The target is a phosphoesterase from Bacillaceae, possibly a single domain of it.

Target sequence: MKILVLSDTHGWKEELVSFLNPLRSQVDLILHAGDSELAEDTNALMDVKTVAGNCDVFASFPSEEILDLGKHRIQLTHGHYEGVKSSLSELVRKAQDNGASIAIYGHTHIPKVQRVDNVITINPGSLRLPKGPFEGSYCMIELSEDKISIDYFTMNGSPIEELQARF

Starting minibinder sequence: SRRERRRRFIEAQLRKFRKDLRDWRIILEEVERSGGPNREENRRNALQTIRERREDIEDFERRLREMQ

Predicted starting complex, target first:
Amino acid sequence: MKILVLSDTHGWKEELVSFLNPLRSQVDLILHAGDSELAEDTNALMDVKTVAGNCDVFASFPSEEILDLGKHRIQLTHGHYEGVKSSLSELVRKAQDNGASIAIYGHTHIPKVQRVDNVITINPGSLRLPKGPFEGSYCMIELSEDKISIDYFTMNGSPIEELQARF
Amino acid sequence: SRRERRRRFIEAQLRKFRKDLRDWRIILEEVERSGGPNREENRRNALQTIRERREDIEDFERRLREMQ
């Protein structure tokens, strides 16, 4: 199973359509970790699982999604309520309470993969407003029975090799 | 040059952050004029966004100065 993960697109609409269109046929699932600043019924988020970030003030996206994908359970949240700019501890505790082994978040605009206890935490970064040392980014998660692979890419599809992870 | 590409990236980000800051000040006014059950939560989130964009601008202005 191949999952495209992005976050913090902050008002990209036509840009998001153009970005996603060539990728839609290559993946089984598309996740957006919040701060899209788009309406719930926008075409740009069609078939995209989206949660609310702190900048989604006029939309009613859910605050979290829990996804059961075979033997993997994924928690999707934006991370602003969990204080992810200060620590991942609340994000991880919520994931553990939900029985999730993978916690996807956003908010920081910094791509990062980190295992904390029994939870793999994944932030795709931001395509539009990167704040770390990397250009705009998104990631791909490949789930198999025995393996979890995470790869990061720039907007134009170039791999960011130093961010890749395997579990 | 690598130094020039890095400077252009920082400057591009600053333009985006400054535009977003202006936009969110307008959104805050809109939230304050609106009614409804979510007004206070929306107000807090807008103020947080404004604060974060100010911090982003300060951070990237510092990065630009450090390239002197």

All structures here come from a model, and the effects on binding are predicted from them, not measured.

## Mutant 1: K16->Y

Binder K16, in helix 1, rests against target L129 and hydrogen-bonds to the backbone of target R128. With tyrosine here, the modelled interface improves, and this mutant becomes the template, the design that further mutations build on.

Y16 lies against both R128 and L129, so its broad ring probably covers this loop better than a flexible lysine. Elsewhere, binder N45 and E52 gain hydrogen bonds to target Y81 and H107, respectively. There are costs too: binder Q13 loses its packing against target P130, binder F17 leaves target K131, and binder D20 gives up its salt bridge with target R128, ending up near the target's like-charged E37.

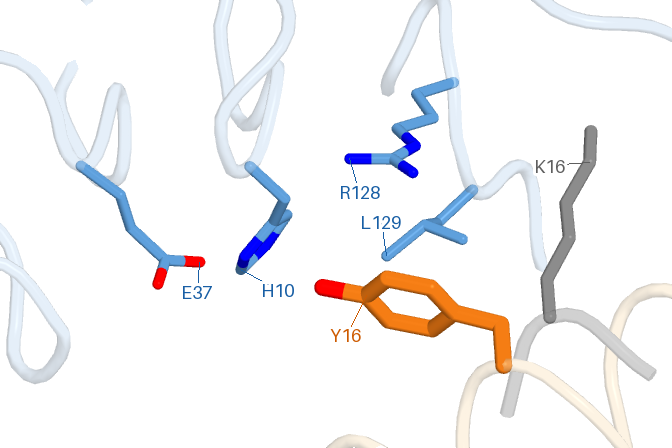
K16->Y, with the old side chain in gray, the new one in orange, and target H10, E37, R128 and L129 in blue. Dashes in these pictures mark polar contacts in a single prediction; the description keeps to bonds found in a majority of the models.

## Mutant 2: F60->I

In the template, F60 of helix 2 only grazes target P130. Isoleucine is predicted to be strongly deleterious, so F60 stays.

The model cannot place this mutant reliably, leaving no new contacts to interpret. The faint original contact does not explain so large an effect; perhaps the ring supports the binder's own helix packing.

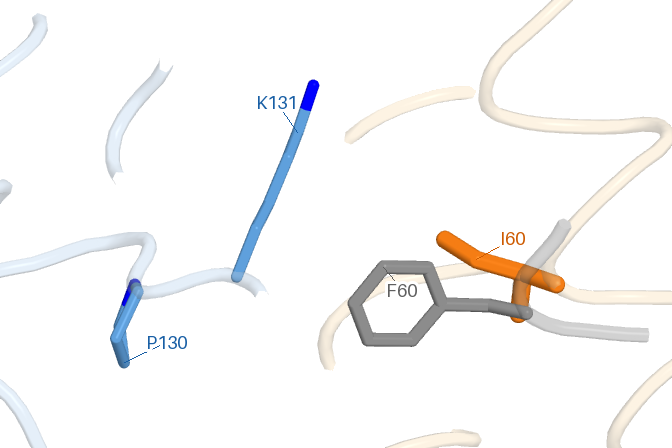
F60->I beside target P130 and K131.

## Mutant 3: E41->N

Binder E41, in helix 2, leans on target Y81 and hydrogen-bonds to it. The asparagine mutant ranks about level with the template and is not adopted.

N41 keeps the hydrogen bond without the packing, which suggests that neither glutamate's charge nor its extra length matters much here.

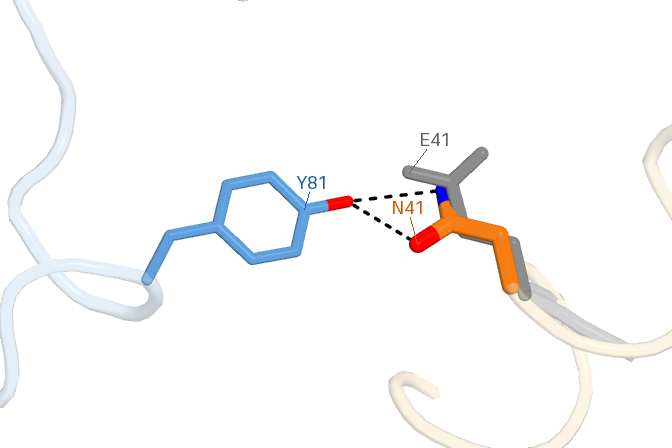
E41->N beside target Y81.

## Mutant 4: F60->H

Histidine now replaces binder F60, the ring that brushes target P130. Predicted binding is much weaker, and the template is unchanged.

H60 finds no lasting partner on the target. Binder R63 also loses its hydrogen bond to the backbone of target K131, and binder R53 no longer sits near that lysine. Since isoleucine is hydrophobic and histidine aromatic, this position may need both properties together to hold helix 2 in place.

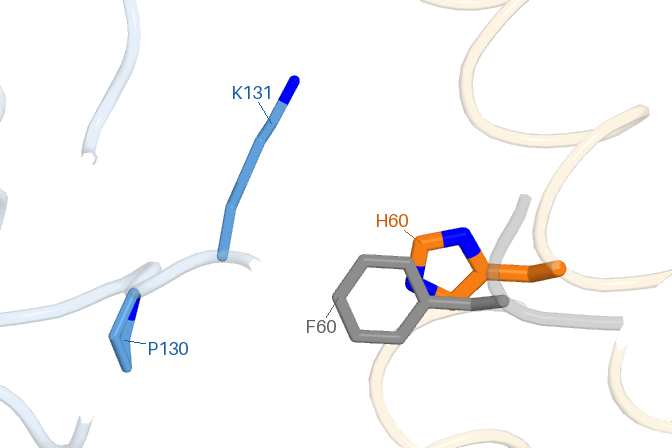
F60->H with target P130 and K131.

## Mutant 5: T49->N

Binder T49, midway along helix 2, hydrogen-bonds to target N54 and nestles against target C55. The asparagine mutant ranks far lower and is dropped.

No dependable bound arrangement emerges. One plausible reading is that threonine's compact pairing of hydroxyl and methyl serves both target residues, whereas a longer, more polar amide does not fit.

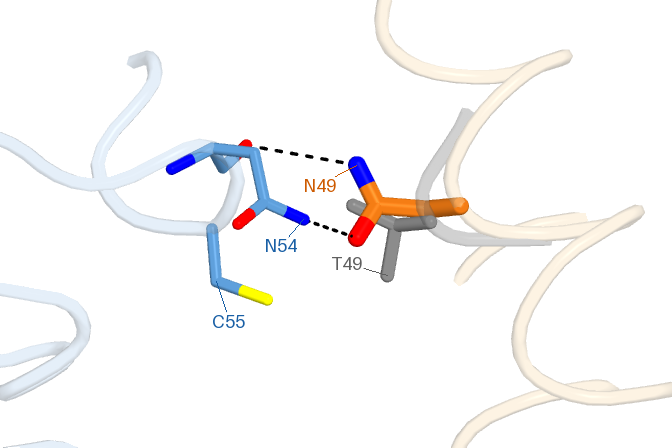
T49->N near target N54 and C55.

## Mutant 6: N42->Y

In helix 2, binder N42 touches target V57 and hydrogen-bonds to its backbone. The modelled interaction gets weaker with tyrosine, so N42 is retained.

Y42 packs against target V57 and F58, but the backbone hydrogen bond is gone. The added hydrophobic contact apparently does not make up for losing a small, well-placed amide.

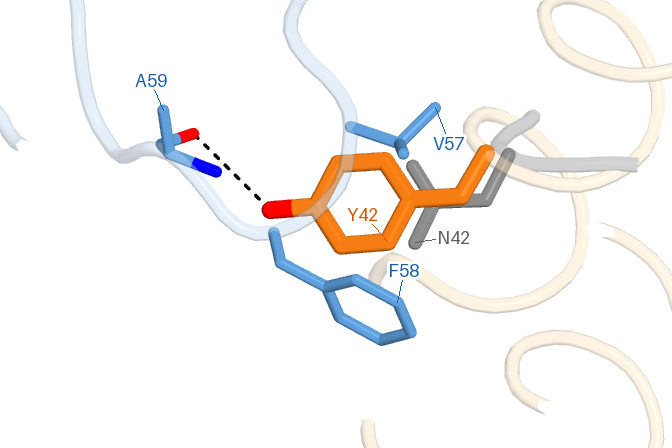
N42->Y alongside target V57, F58 and A59.

## Mutant 7: E52->D

Binder E52, in helix 2, forms a salt bridge with target K85 and hydrogen bonds with target N54 and H107. Shortening it to aspartate is predicted to be beneficial, and the template now carries both Y16 and D52.

D52 keeps the salt bridge but loses the hydrogen bonds, so the contacts alone do not explain the gain. A shorter acid may hold its charge near K85 at a smaller cost in flexibility.

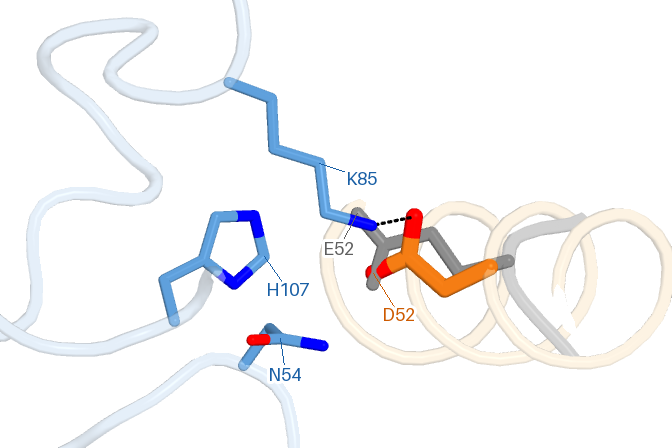
E52->D among target N54, K85 and H107.

## Mutant 8: R53->Y

Binder R53, in helix 2, holds its positive charge close to that of target K131. With tyrosine in its place, the modelled interface deteriorates, and the template keeps R53.

Y53 only skims target H10 and L129. Meanwhile, binder Y16 comes off target R128, binder N45 loses a hydrogen bond to target H80, and binder D20 moves away from target E37. The disturbed contacts may outweigh any relief from charge repulsion.

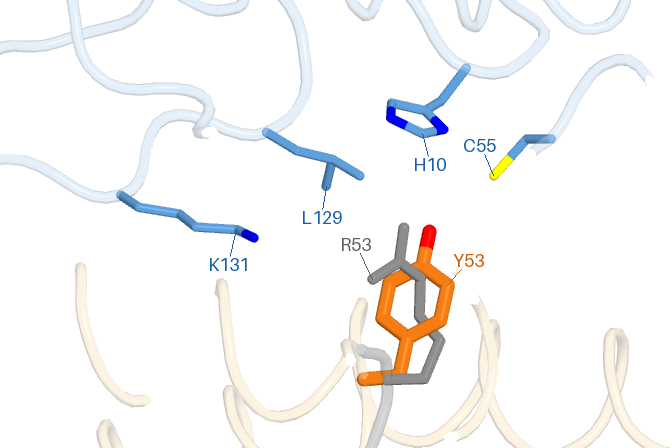
R53->Y with target H10, C55, L129 and K131.

## Mutant 9: E66->A

Binder E66, near the end of helix 2, has no consistent contact with the target. Alanine is predicted to be neutral and is not carried forward.

A66 does not engage the target either, which is probably why removing the charge matters so little.

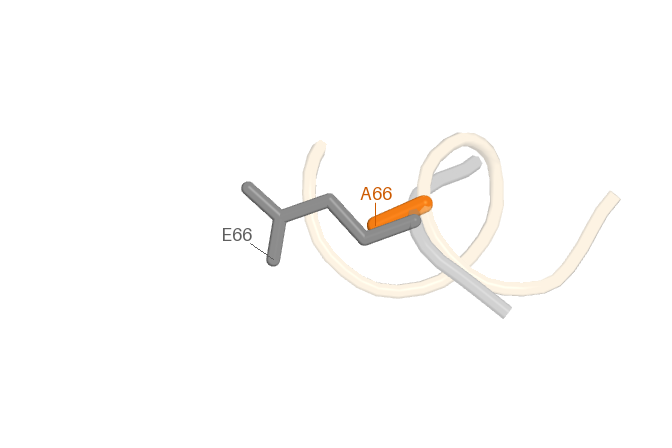
E66->A, with no target residue close enough to draw.

## Mutant 10: R54->K

Binder R54, also in helix 2, lacks a stable partner on the target. With lysine, predicted binding is essentially unchanged, and the template stays as it is.

K54 picks up no contact, and swapping one positive side chain for another presumably disturbs little.

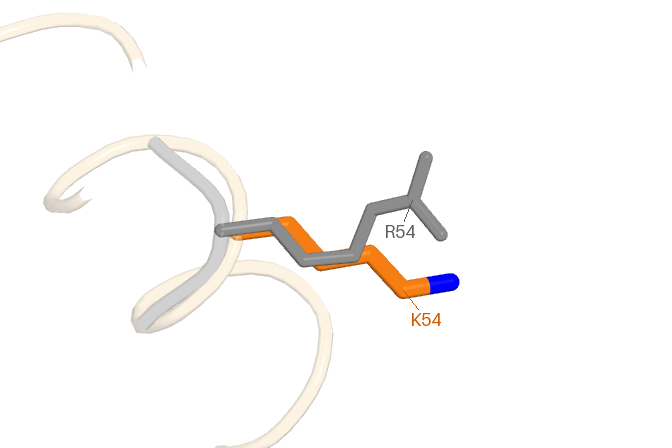
R54->K, with no target residue within drawing range.

## Mutant 11: V31->I

Binder V31, in helix 1, sits against target F58. The isoleucine mutant ranks about the same, so valine remains.

I31 makes only glancing contact with target V57 in place of the F58 packing. That suggests the exact fit at this position contributes little.

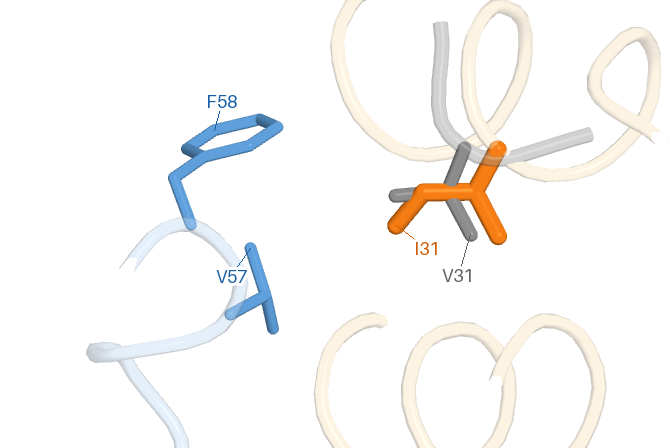
V31->I next to target V57 and F58.

## Mutant 12: I10->V

Binder I10, early in helix 1, makes no persistent target contact. Trimming it to valine leaves the modelled interface about as good as before, and the mutation is not kept.

V10 also stays clear of the target, and the binder seems to tolerate the smaller side chain.

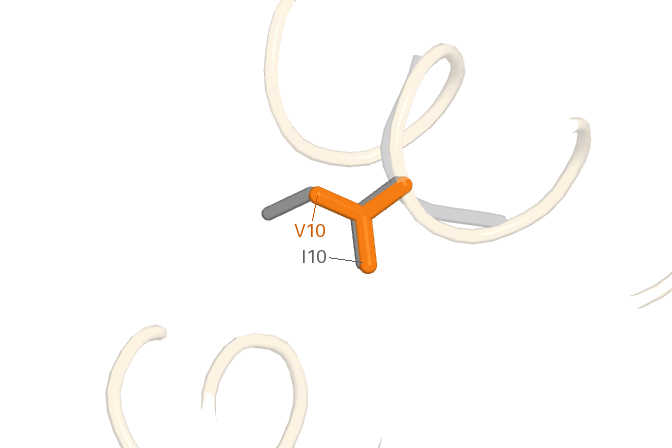
I10->V, with no target residue near enough to show.

## Mutant 13: Y16->Q

Glutamine replaces binder Y16, which covers target R128 and L129. The modelled interaction gets much weaker, so Y16 stays.

Q16 still touches L129, but hydrogen-bonds to R128 instead of packing against it. Binder N45 loses its hydrogen bond to target H80, binder T49 loses its bond to the backbone of target N54, and binder D20 shifts away from target E37. As with lysine, a polar link to R128 seems a poor substitute for a ring, which may also help seat the rest of the binder.

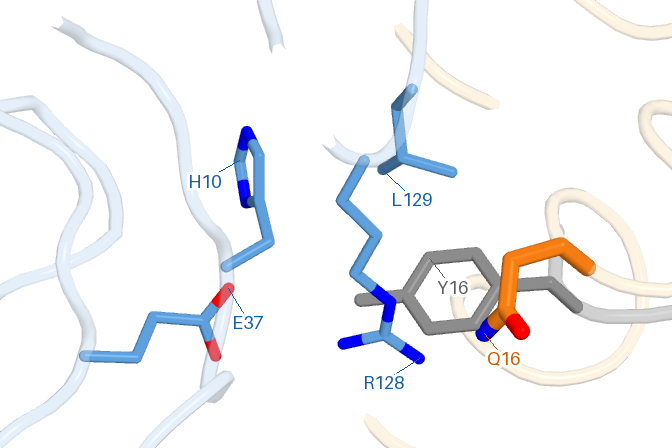
Y16->Q with target H10, E37, R128 and L129.

## Mutant 14: R53->Q

This mutation puts an uncharged amide in place of binder R53, next to target K131. The mutant ranks lower and is set aside.

Q53 has no sustained target contact. Both tyrosine and glutamate remove the apparent repulsion without benefit, which the contacts at this position do not explain. Arginine might stabilize the binder itself or help through longer-range electrostatics.

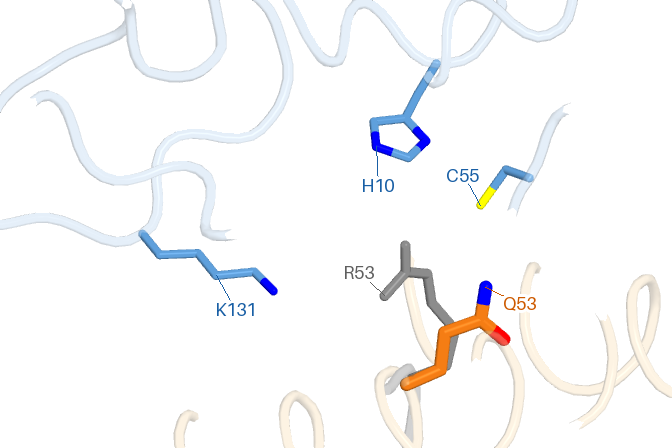
R53->Q near target H10, C55 and K131.

## Mutant 15: D52->K

Lysine reverses the charge of binder D52, the salt-bridge partner of target K85. Predicted binding is far weaker, and D52 is retained.

The model finds no trustworthy placement for this mutant. Both acids tried here pair with K85, so the likely cause is that attraction turns into repulsion.

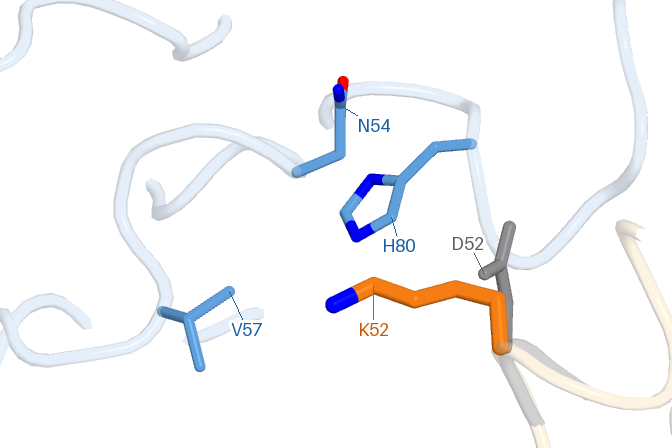
D52->K, with the old binder laid onto the new pose and target N54, V57 and H80 shown.

## Mutant 16: Y16->I

Isoleucine takes the place of binder Y16 and its ring against target R128 and L129. The modelled interface deteriorates sharply, and the template keeps tyrosine.

I16 reaches only L129, and binder N45 again loses its hydrogen bond to target H80. Hydrophobicity alone seems insufficient: every residue tried here touches L129, but only tyrosine also packs against R128.

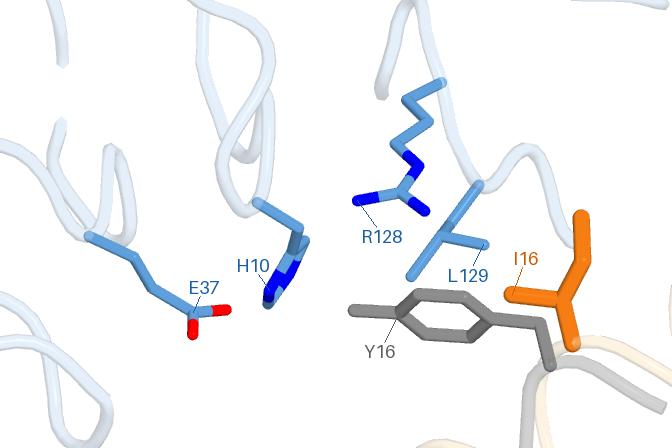
Y16->I beside target H10, E37, R128 and L129.

## What the predictions favor

The best design combines K16->Y and E52->D. It ranks far higher than the start, and its interface is modelled with confidence.

Final sequence: SRRERRRRFIEAQLRYFRKDLRDWRIILEEVERSGGPNREENRRNALQTIRDRREDIEDFERRLREMQ

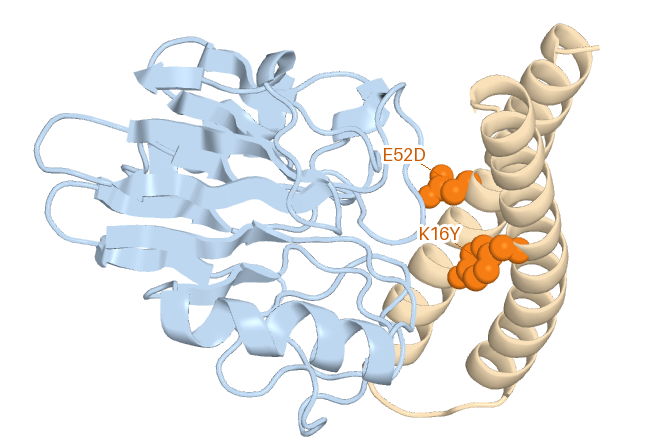
The final complex, with the target in pale blue, the binder in pale orange, and the changed side chains, Y16 and D52, as orange spheres.

On helix 1, the predictions favor aromatic side chains laid over the target's loops. Binder Y16 covers target R128 and L129, while binder F9 and F17 meet the same loop and binder W24 rests on target C55 and V57. Of these, only position 16 is tested by mutation.

On helix 2, they favor compact polar residues: threonine at 49 for target N54 and C55, aspartate at 52 for target K85, and asparagine at 42 against target V57. Binder N45, also untested, hydrogen-bonds to target H80 and Y81. Binder F60 and R53 are worth keeping despite their unpromising contacts, whereas binder positions 10, 31, 41, 54 and 66 tolerate the substitutions tried.

For predicted binding, the binder changes to avoid are removing the ring at 16, replacing phenylalanine at 60, putting an amide at 49 or a positive charge at 52, adding a bulky ring at 42, and neutralizing R53 merely because it lies near a like charge.